The surface that this antibody Fv covers on Cas2, a bacterial CRISPR-associated endoribonuclease, centers on a helix bearing aromatic and charged side chains and continues across neighboring strands and loops. All structures and binding effects described here come from computational prediction, not from laboratory tests.

Target sequence: MAESKNWYLICYDIRDPKRWRQVYKQLEGYGERLQFSIFRCRLTPREREKLRWQLEKVLTEEDDLLIVGLCNQCIERVRACNRSGAWPVSQQNFKIF

Starting design: VH: QVQLQESGPGLVKPSETLSLTCTVSGFSIGDANLHWVRQAPGKGLEWLGVIYQTGRIYYNTPFTSRLTISVDTSKNQFSLKLSSVTAADTAVYYCARLESLEPDHWGQGTLVTVSS VL: EIVLTQSPDFQSVTPKEKVTITCRASQSVEFVLHWYQQKPDQSPKLLIKHADDLQSGIPSRFSGSGSGTDFTLTINSLEAEDAATYYCQQHYNNISTFGQGTKLEIK

Numbering is sequential along each chain. Antibody residues are marked heavy or light, and unmarked residues belong to Cas2. Each design is built on the best design so far.

## Design 1: light Phe31Asp

Light Phe31, in CDR-L1, rests against Trp20, Arg21, Tyr24 and Lys25 on the target helix. One would expect the Asp variant to bind far more weakly than the starting design, so it is dropped. The variant cannot be placed reliably on Cas2. A small, charged side chain probably cannot cover this patch as the ring does.

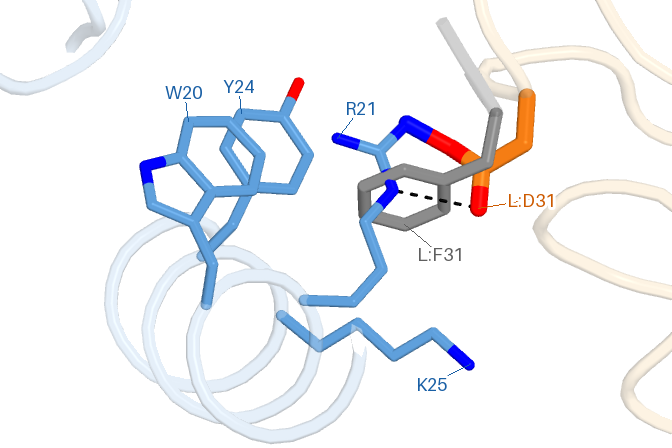
Light Phe31Asp beside Trp20, Arg21, Tyr24 and Lys25, with the old side chain gray, the new one orange and target residues blue. Here and below, any dashes link polar atoms that lie close in one sampled model; the text follows the consensus of the predictions, so the two can differ.

## Design 2: light His50Trp

Light His50, in CDR-L2, lies against Lys25 and hydrogen-bonds to Glu28 and, through its backbone, Arg21. Our model estimates that Trp greatly diminishes binding, and His stays. No trustworthy arrangement emerges, perhaps because the larger ring crowds this polar site.

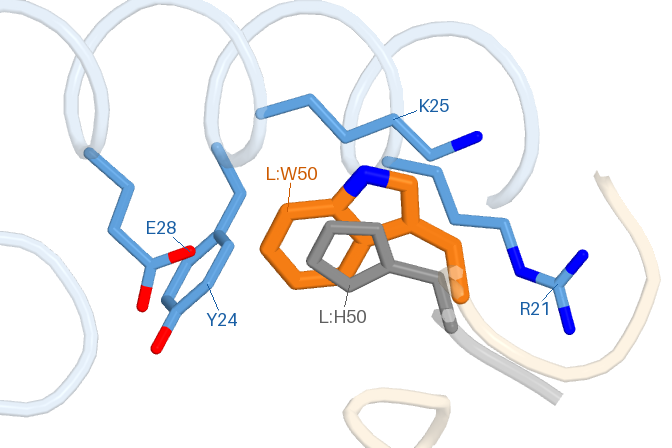
Light His50Trp with target Arg21, Tyr24, Lys25 and Glu28.

## Design 3: light Phe31Ile

Ile replaces the ring that covers Trp20, Arg21, Tyr24 and Lys25. Note that this is expected to weaken the complex severely, so Phe remains. The binding geometry is again uncertain. With both Asp and Ile faring badly, the position seems to need a broad aromatic surface beyond mere hydrophobicity.

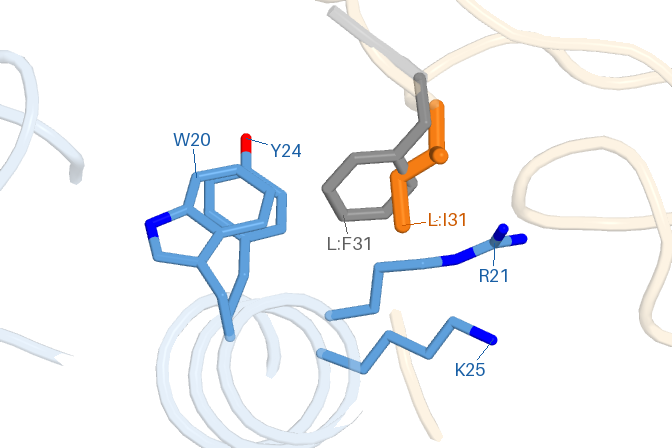
Light Phe31Ile with target Trp20, Arg21, Tyr24 and Lys25.

## Design 4: heavy Gln53Arg

Heavy Gln53, in CDR-H2, hydrogen-bonds to the backbone of Tyr30. In the prediction, the Arg variant seems to bind more strongly than the start, and it becomes the best design so far. Arg lies along Tyr30, hydrogen-bonds to the Arg42 backbone and forms a salt bridge with Glu47. Its reach and charge likely outweigh repulsion from nearby Lys5 and the lost hydrogen bond between heavy Tyr58 and Glu32.

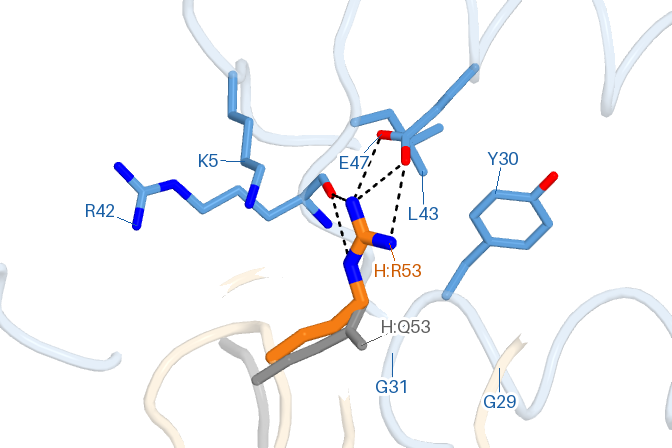
Heavy Gln53Arg with target Lys5, Tyr30, Arg42 and Glu47.

## Design 5: heavy Gly30Ser and heavy Glu99His

Heavy Gly30 makes a backbone hydrogen bond to Lys5, while heavy Glu99 touches the like-charged Glu28. The computed verdict on the pair: a probable wash, and neither is kept. Ser adds a hydrogen bond to Lys5, and His touches Glu28 without the repulsion. These contacts do not explain the lack of gain.

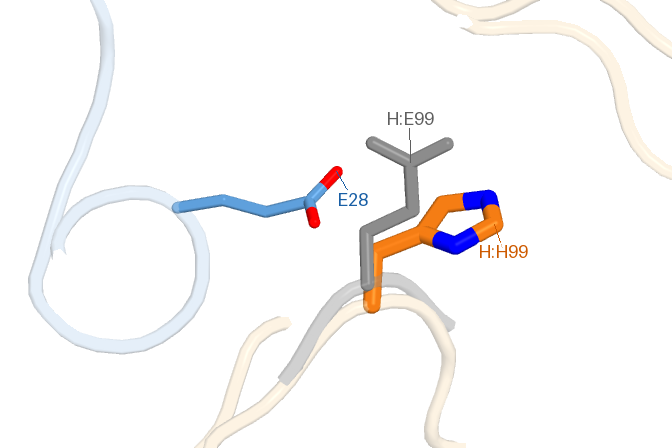
Heavy Glu99His with target Glu28.

## Design 6: heavy Glu99His

Now the CDR-H3 acid beside Glu28 is replaced alone. The replacement is modelled as binding-neutral and is set aside. His still touches Glu28. The neighboring acids may cost little because water screens their charges.

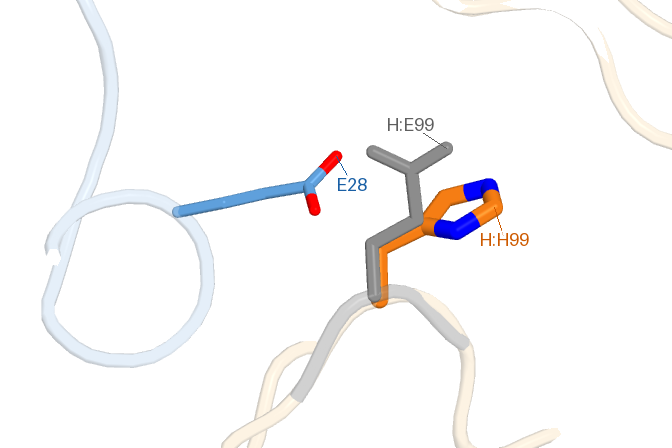
Heavy Glu99His alone, beside target Glu28.

## Design 7: light Asn94Ser

Light Asn94, in CDR-L3, hydrogen-bonds to the Arg33 backbone. One would expect the Ser variant to bind about as tightly as the best design so far, which stands. Ser makes no lasting contact, while light Tyr92 gains one with Tyr24 and a few others lapse. The hydrogen bond appears dispensable.

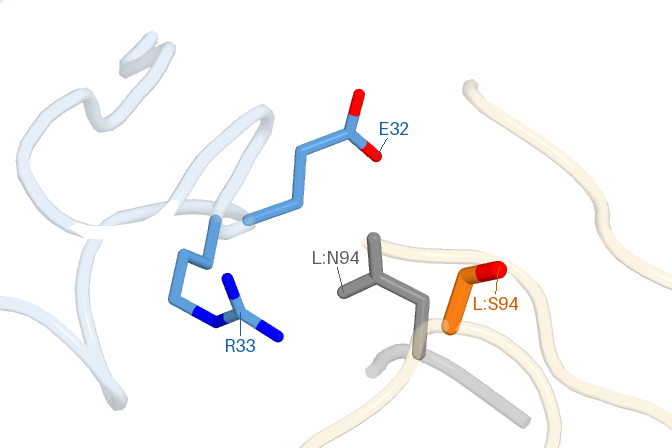
Light Asn94Ser with target Glu32 and Arg33.

## Design 8: heavy Arg53Ser

Heavy Arg53 engages Tyr30, Arg42 and Glu47. Our model estimates that Ser sharply diminishes binding, so Arg stays. Ser offers only a backbone hydrogen bond to Gln91, and heavy Asn33 loses its bond to Glu28. Ser is presumably too short to reach the arginine's partners.

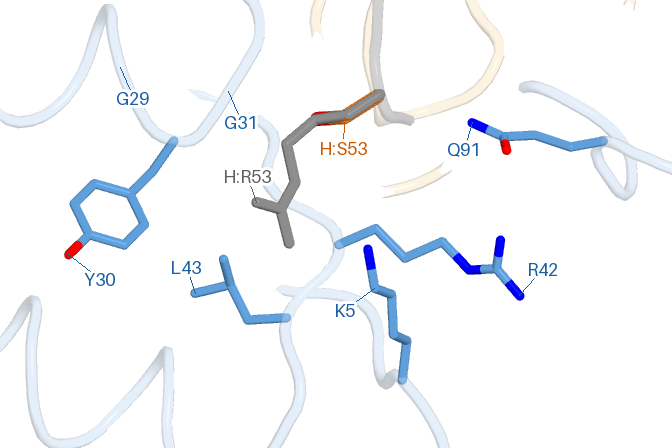
Heavy Arg53Ser with target Tyr30, Arg42 and Gln91.

## Design 9: heavy Leu101Ile

Heavy Leu101, in CDR-H3, covers Gly29 and Tyr30. Note that Ile is expected to leave the complex essentially unchanged, and Leu is retained. Ile covers the same residues, suggesting that either branching pattern fits.

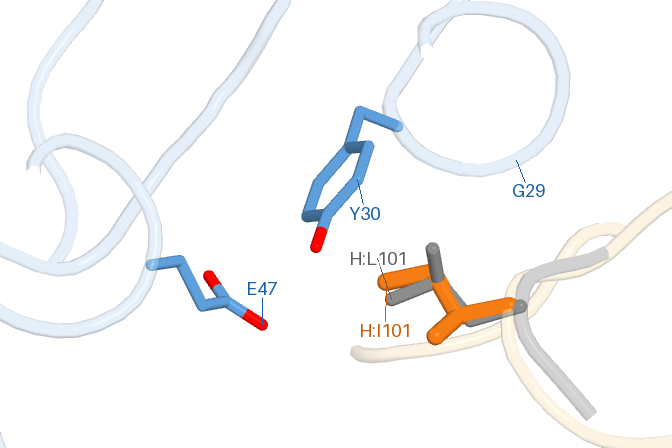
Heavy Leu101Ile with target Gly29, Tyr30 and Glu47.

## Design 10: heavy Ser100Leu

Heavy Ser100 only grazes Gly29. As modelled, the Leu variant seems to bind less strongly than the best design so far, and it is dropped. Leu presses against Gly29, and heavy Glu99 no longer has its charge near Glu28. Neither change looks harmful, so the contacts leave the loss unexplained.

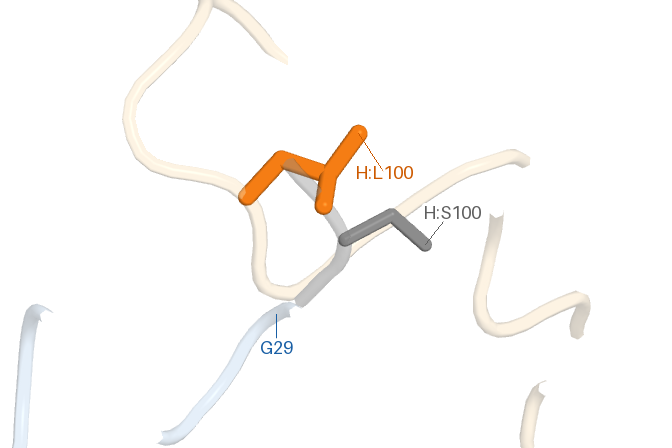
Heavy Ser100Leu with target Gly29.

## Design 11: heavy Asn33His

Heavy Asn33, in CDR-H1, hydrogen-bonds to the Glu28 backbone. The predicted effect of His: a probable improvement, carried forward alongside heavy Arg53. His keeps that bond, adds one to the Gly31 backbone and sits against Gly29 and Gly31, the latter no longer touched by heavy Tyr52. Glycines leave the backbone accessible, which likely suits a flat, polar ring.

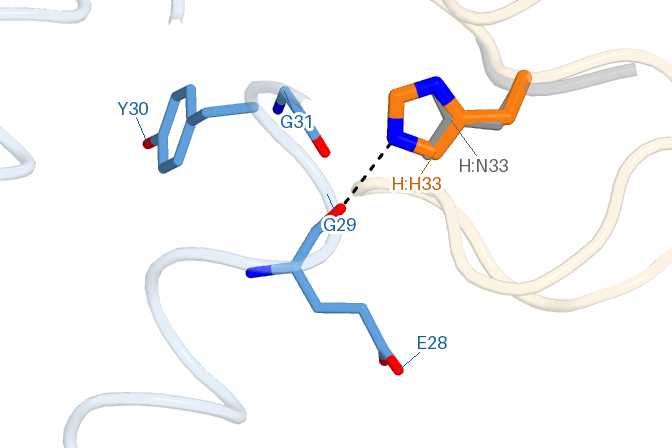
Heavy Asn33His with target Glu28, Gly29, Tyr30 and Gly31.

## Design 12: heavy Arg53Leu and light His50Lys

Heavy Arg53 reaches Tyr30, Arg42 and Glu47, while light His50 meets Arg21, Lys25 and Glu28. Together the replacements are a large predicted loss for binding, and both are discarded. Leu still touches Tyr30 but forfeits the bonds to Arg42 and Glu47. Lys forms a salt bridge with Glu28, while light Phe31 loses contact with Lys25. Losing Arg is a plausible cause, though the two effects cannot be separated.

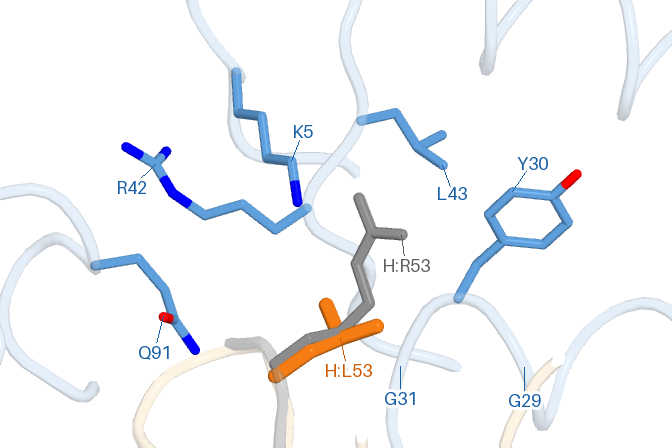
Heavy Arg53Leu with target Tyr30, Arg42 and Gln91.

## Design 13: heavy Arg56Gly and light Tyr92Pro

Heavy Arg56 touches Glu32 and Pro88, close to the like-charged Arg40. Light Tyr92 lies against Arg33 and makes a backbone hydrogen bond to it. One would expect this variant to bind more tightly than the best design so far, and both replacements are kept. Gly makes scant contact and Pro preserves the backbone bond, while heavy Tyr58 settles against Glu32 and light Glu30 gains a salt bridge with Arg33. Reduced repulsion or the new ion pair may help, but neither replacement can be credited alone.

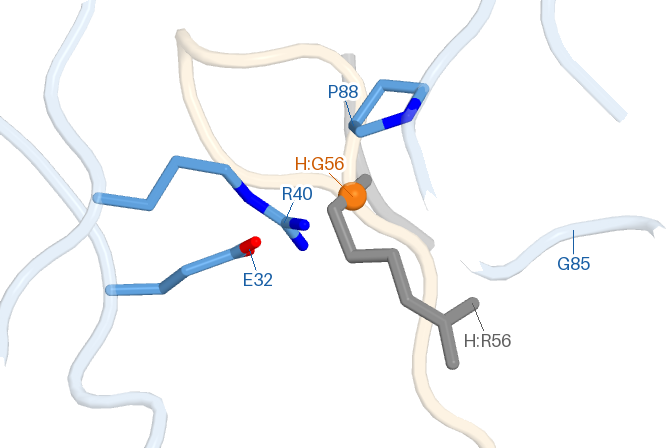
Heavy Arg56Gly with target Glu32, Arg40 and Pro88.

## Design 14: heavy Arg53Pro

Pro replaces the side chain spanning Tyr30, Arg42 and Glu47. Our model estimates that binding diminishes greatly, so Arg remains. Pro has no stable contact, and heavy His33 loses its hold on Gly31. As with Ser, missing length and charge are the likely reasons.

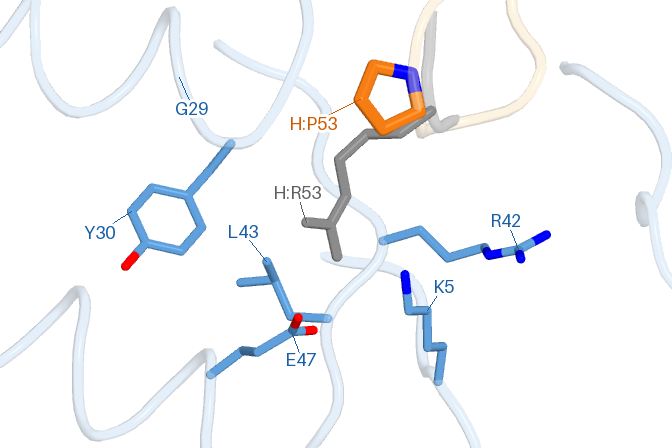
Heavy Arg53Pro with target Tyr30, Arg42 and Glu47.

## Design 15: heavy Pro103Asp

Heavy Pro103, in CDR-H3, has no persistent contact with Cas2. Asp is expected to leave the complex about as stable, and it is not adopted. It finds no partner either, which probably explains the tolerance.

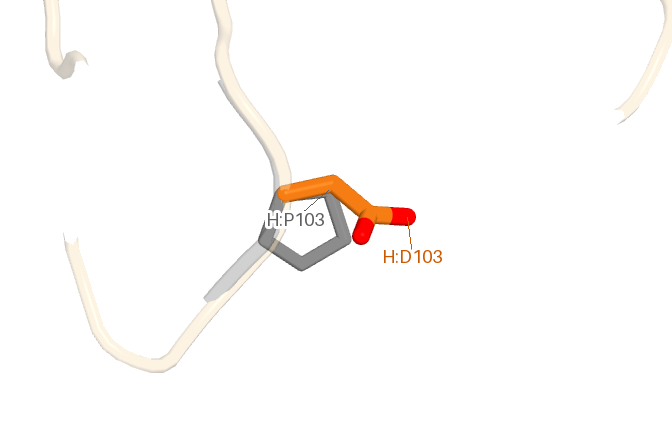
Heavy Pro103Asp, with no target residue near enough to draw.

## Design 16: heavy His33Tyr and light Pro92Gln

Heavy His33 contacts Glu28, Gly29 and Gly31, and the light Pro92 backbone bonds to Arg33. By prediction, this variant seems to bind less strongly than the best design so far, and it is dropped. The antibody shifts on Cas2. Tyr bonds to the backbones of Glu28, Tyr30 and Gly31, but Gln only brushes Arg33 and heavy Arg53 loses its bond to Arg42. The shift may cost more than the new bonds repay, and either replacement could be responsible.

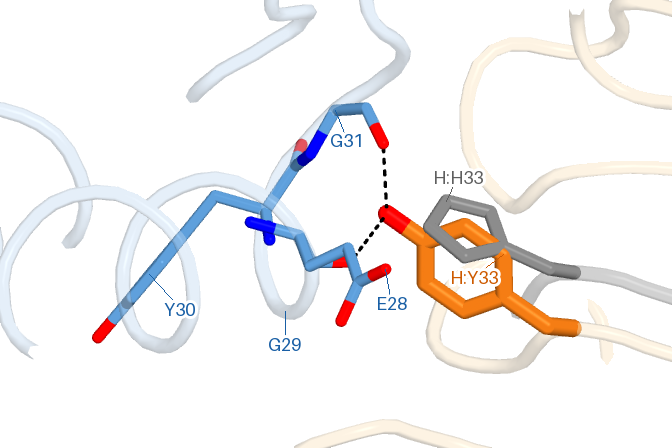
Heavy His33Tyr with target Glu28, Gly29, Tyr30 and Gly31.

## What Cas2 wants from a binder

Design 13 ranks best overall, carrying heavy Asn33His, heavy Gln53Arg, heavy Arg56Gly and light Tyr92Pro. It is predicted to bind far better than the start, with a confidently modelled interface.

Final design: VH: QVQLQESGPGLVKPSETLSLTCTVSGFSIGDAHLHWVRQAPGKGLEWLGVIYRTGGIYYNTPFTSRLTISVDTSKNQFSLKLSSVTAADTAVYYCARLESLEPDHWGQGTLVTVSS VL: EIVLTQSPDFQSVTPKEKVTITCRASQSVEFVLHWYQQKPDQSPKLLIKHADDLQSGIPSRFSGSGSGTDFTLTINSLEAEDAATYYCQQHPNNISTFGQGTKLEIK

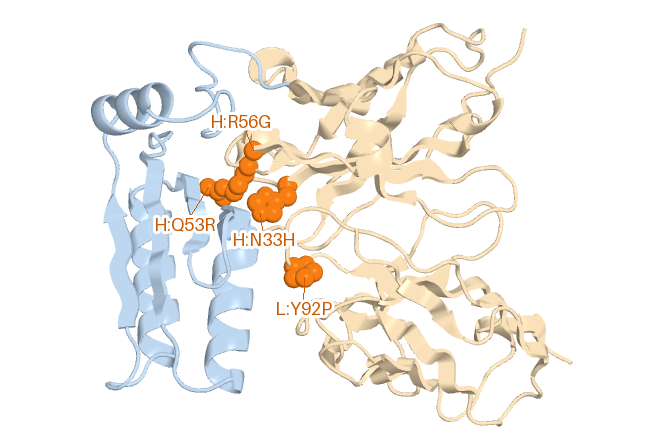
The final complex, with Cas2 pale blue, the antibody pale orange and side chains that differ from the start as orange spheres.

On the target helix, the predictions favor an aromatic ring at light 31 and a compact hydrogen-bonding His at light 50, flanked by salt bridges from light Asp52 to Arg21 and light Asp53 to Lys25. Further along, they favor His at heavy 33 against the backbone from Glu28 to Gly31, and a long, positive Arg at heavy 53 reaching Arg42 and Glu47. Heavy Gly56 and light Pro92 are favored as a pair.

The predictions argue against Asp or Ile at light 31, Trp at light 50, shorter uncharged residues at heavy 53 and Leu at heavy 100. The replacements tried at heavy 30, 99, 101 and 103 and at light 94 make little predicted difference.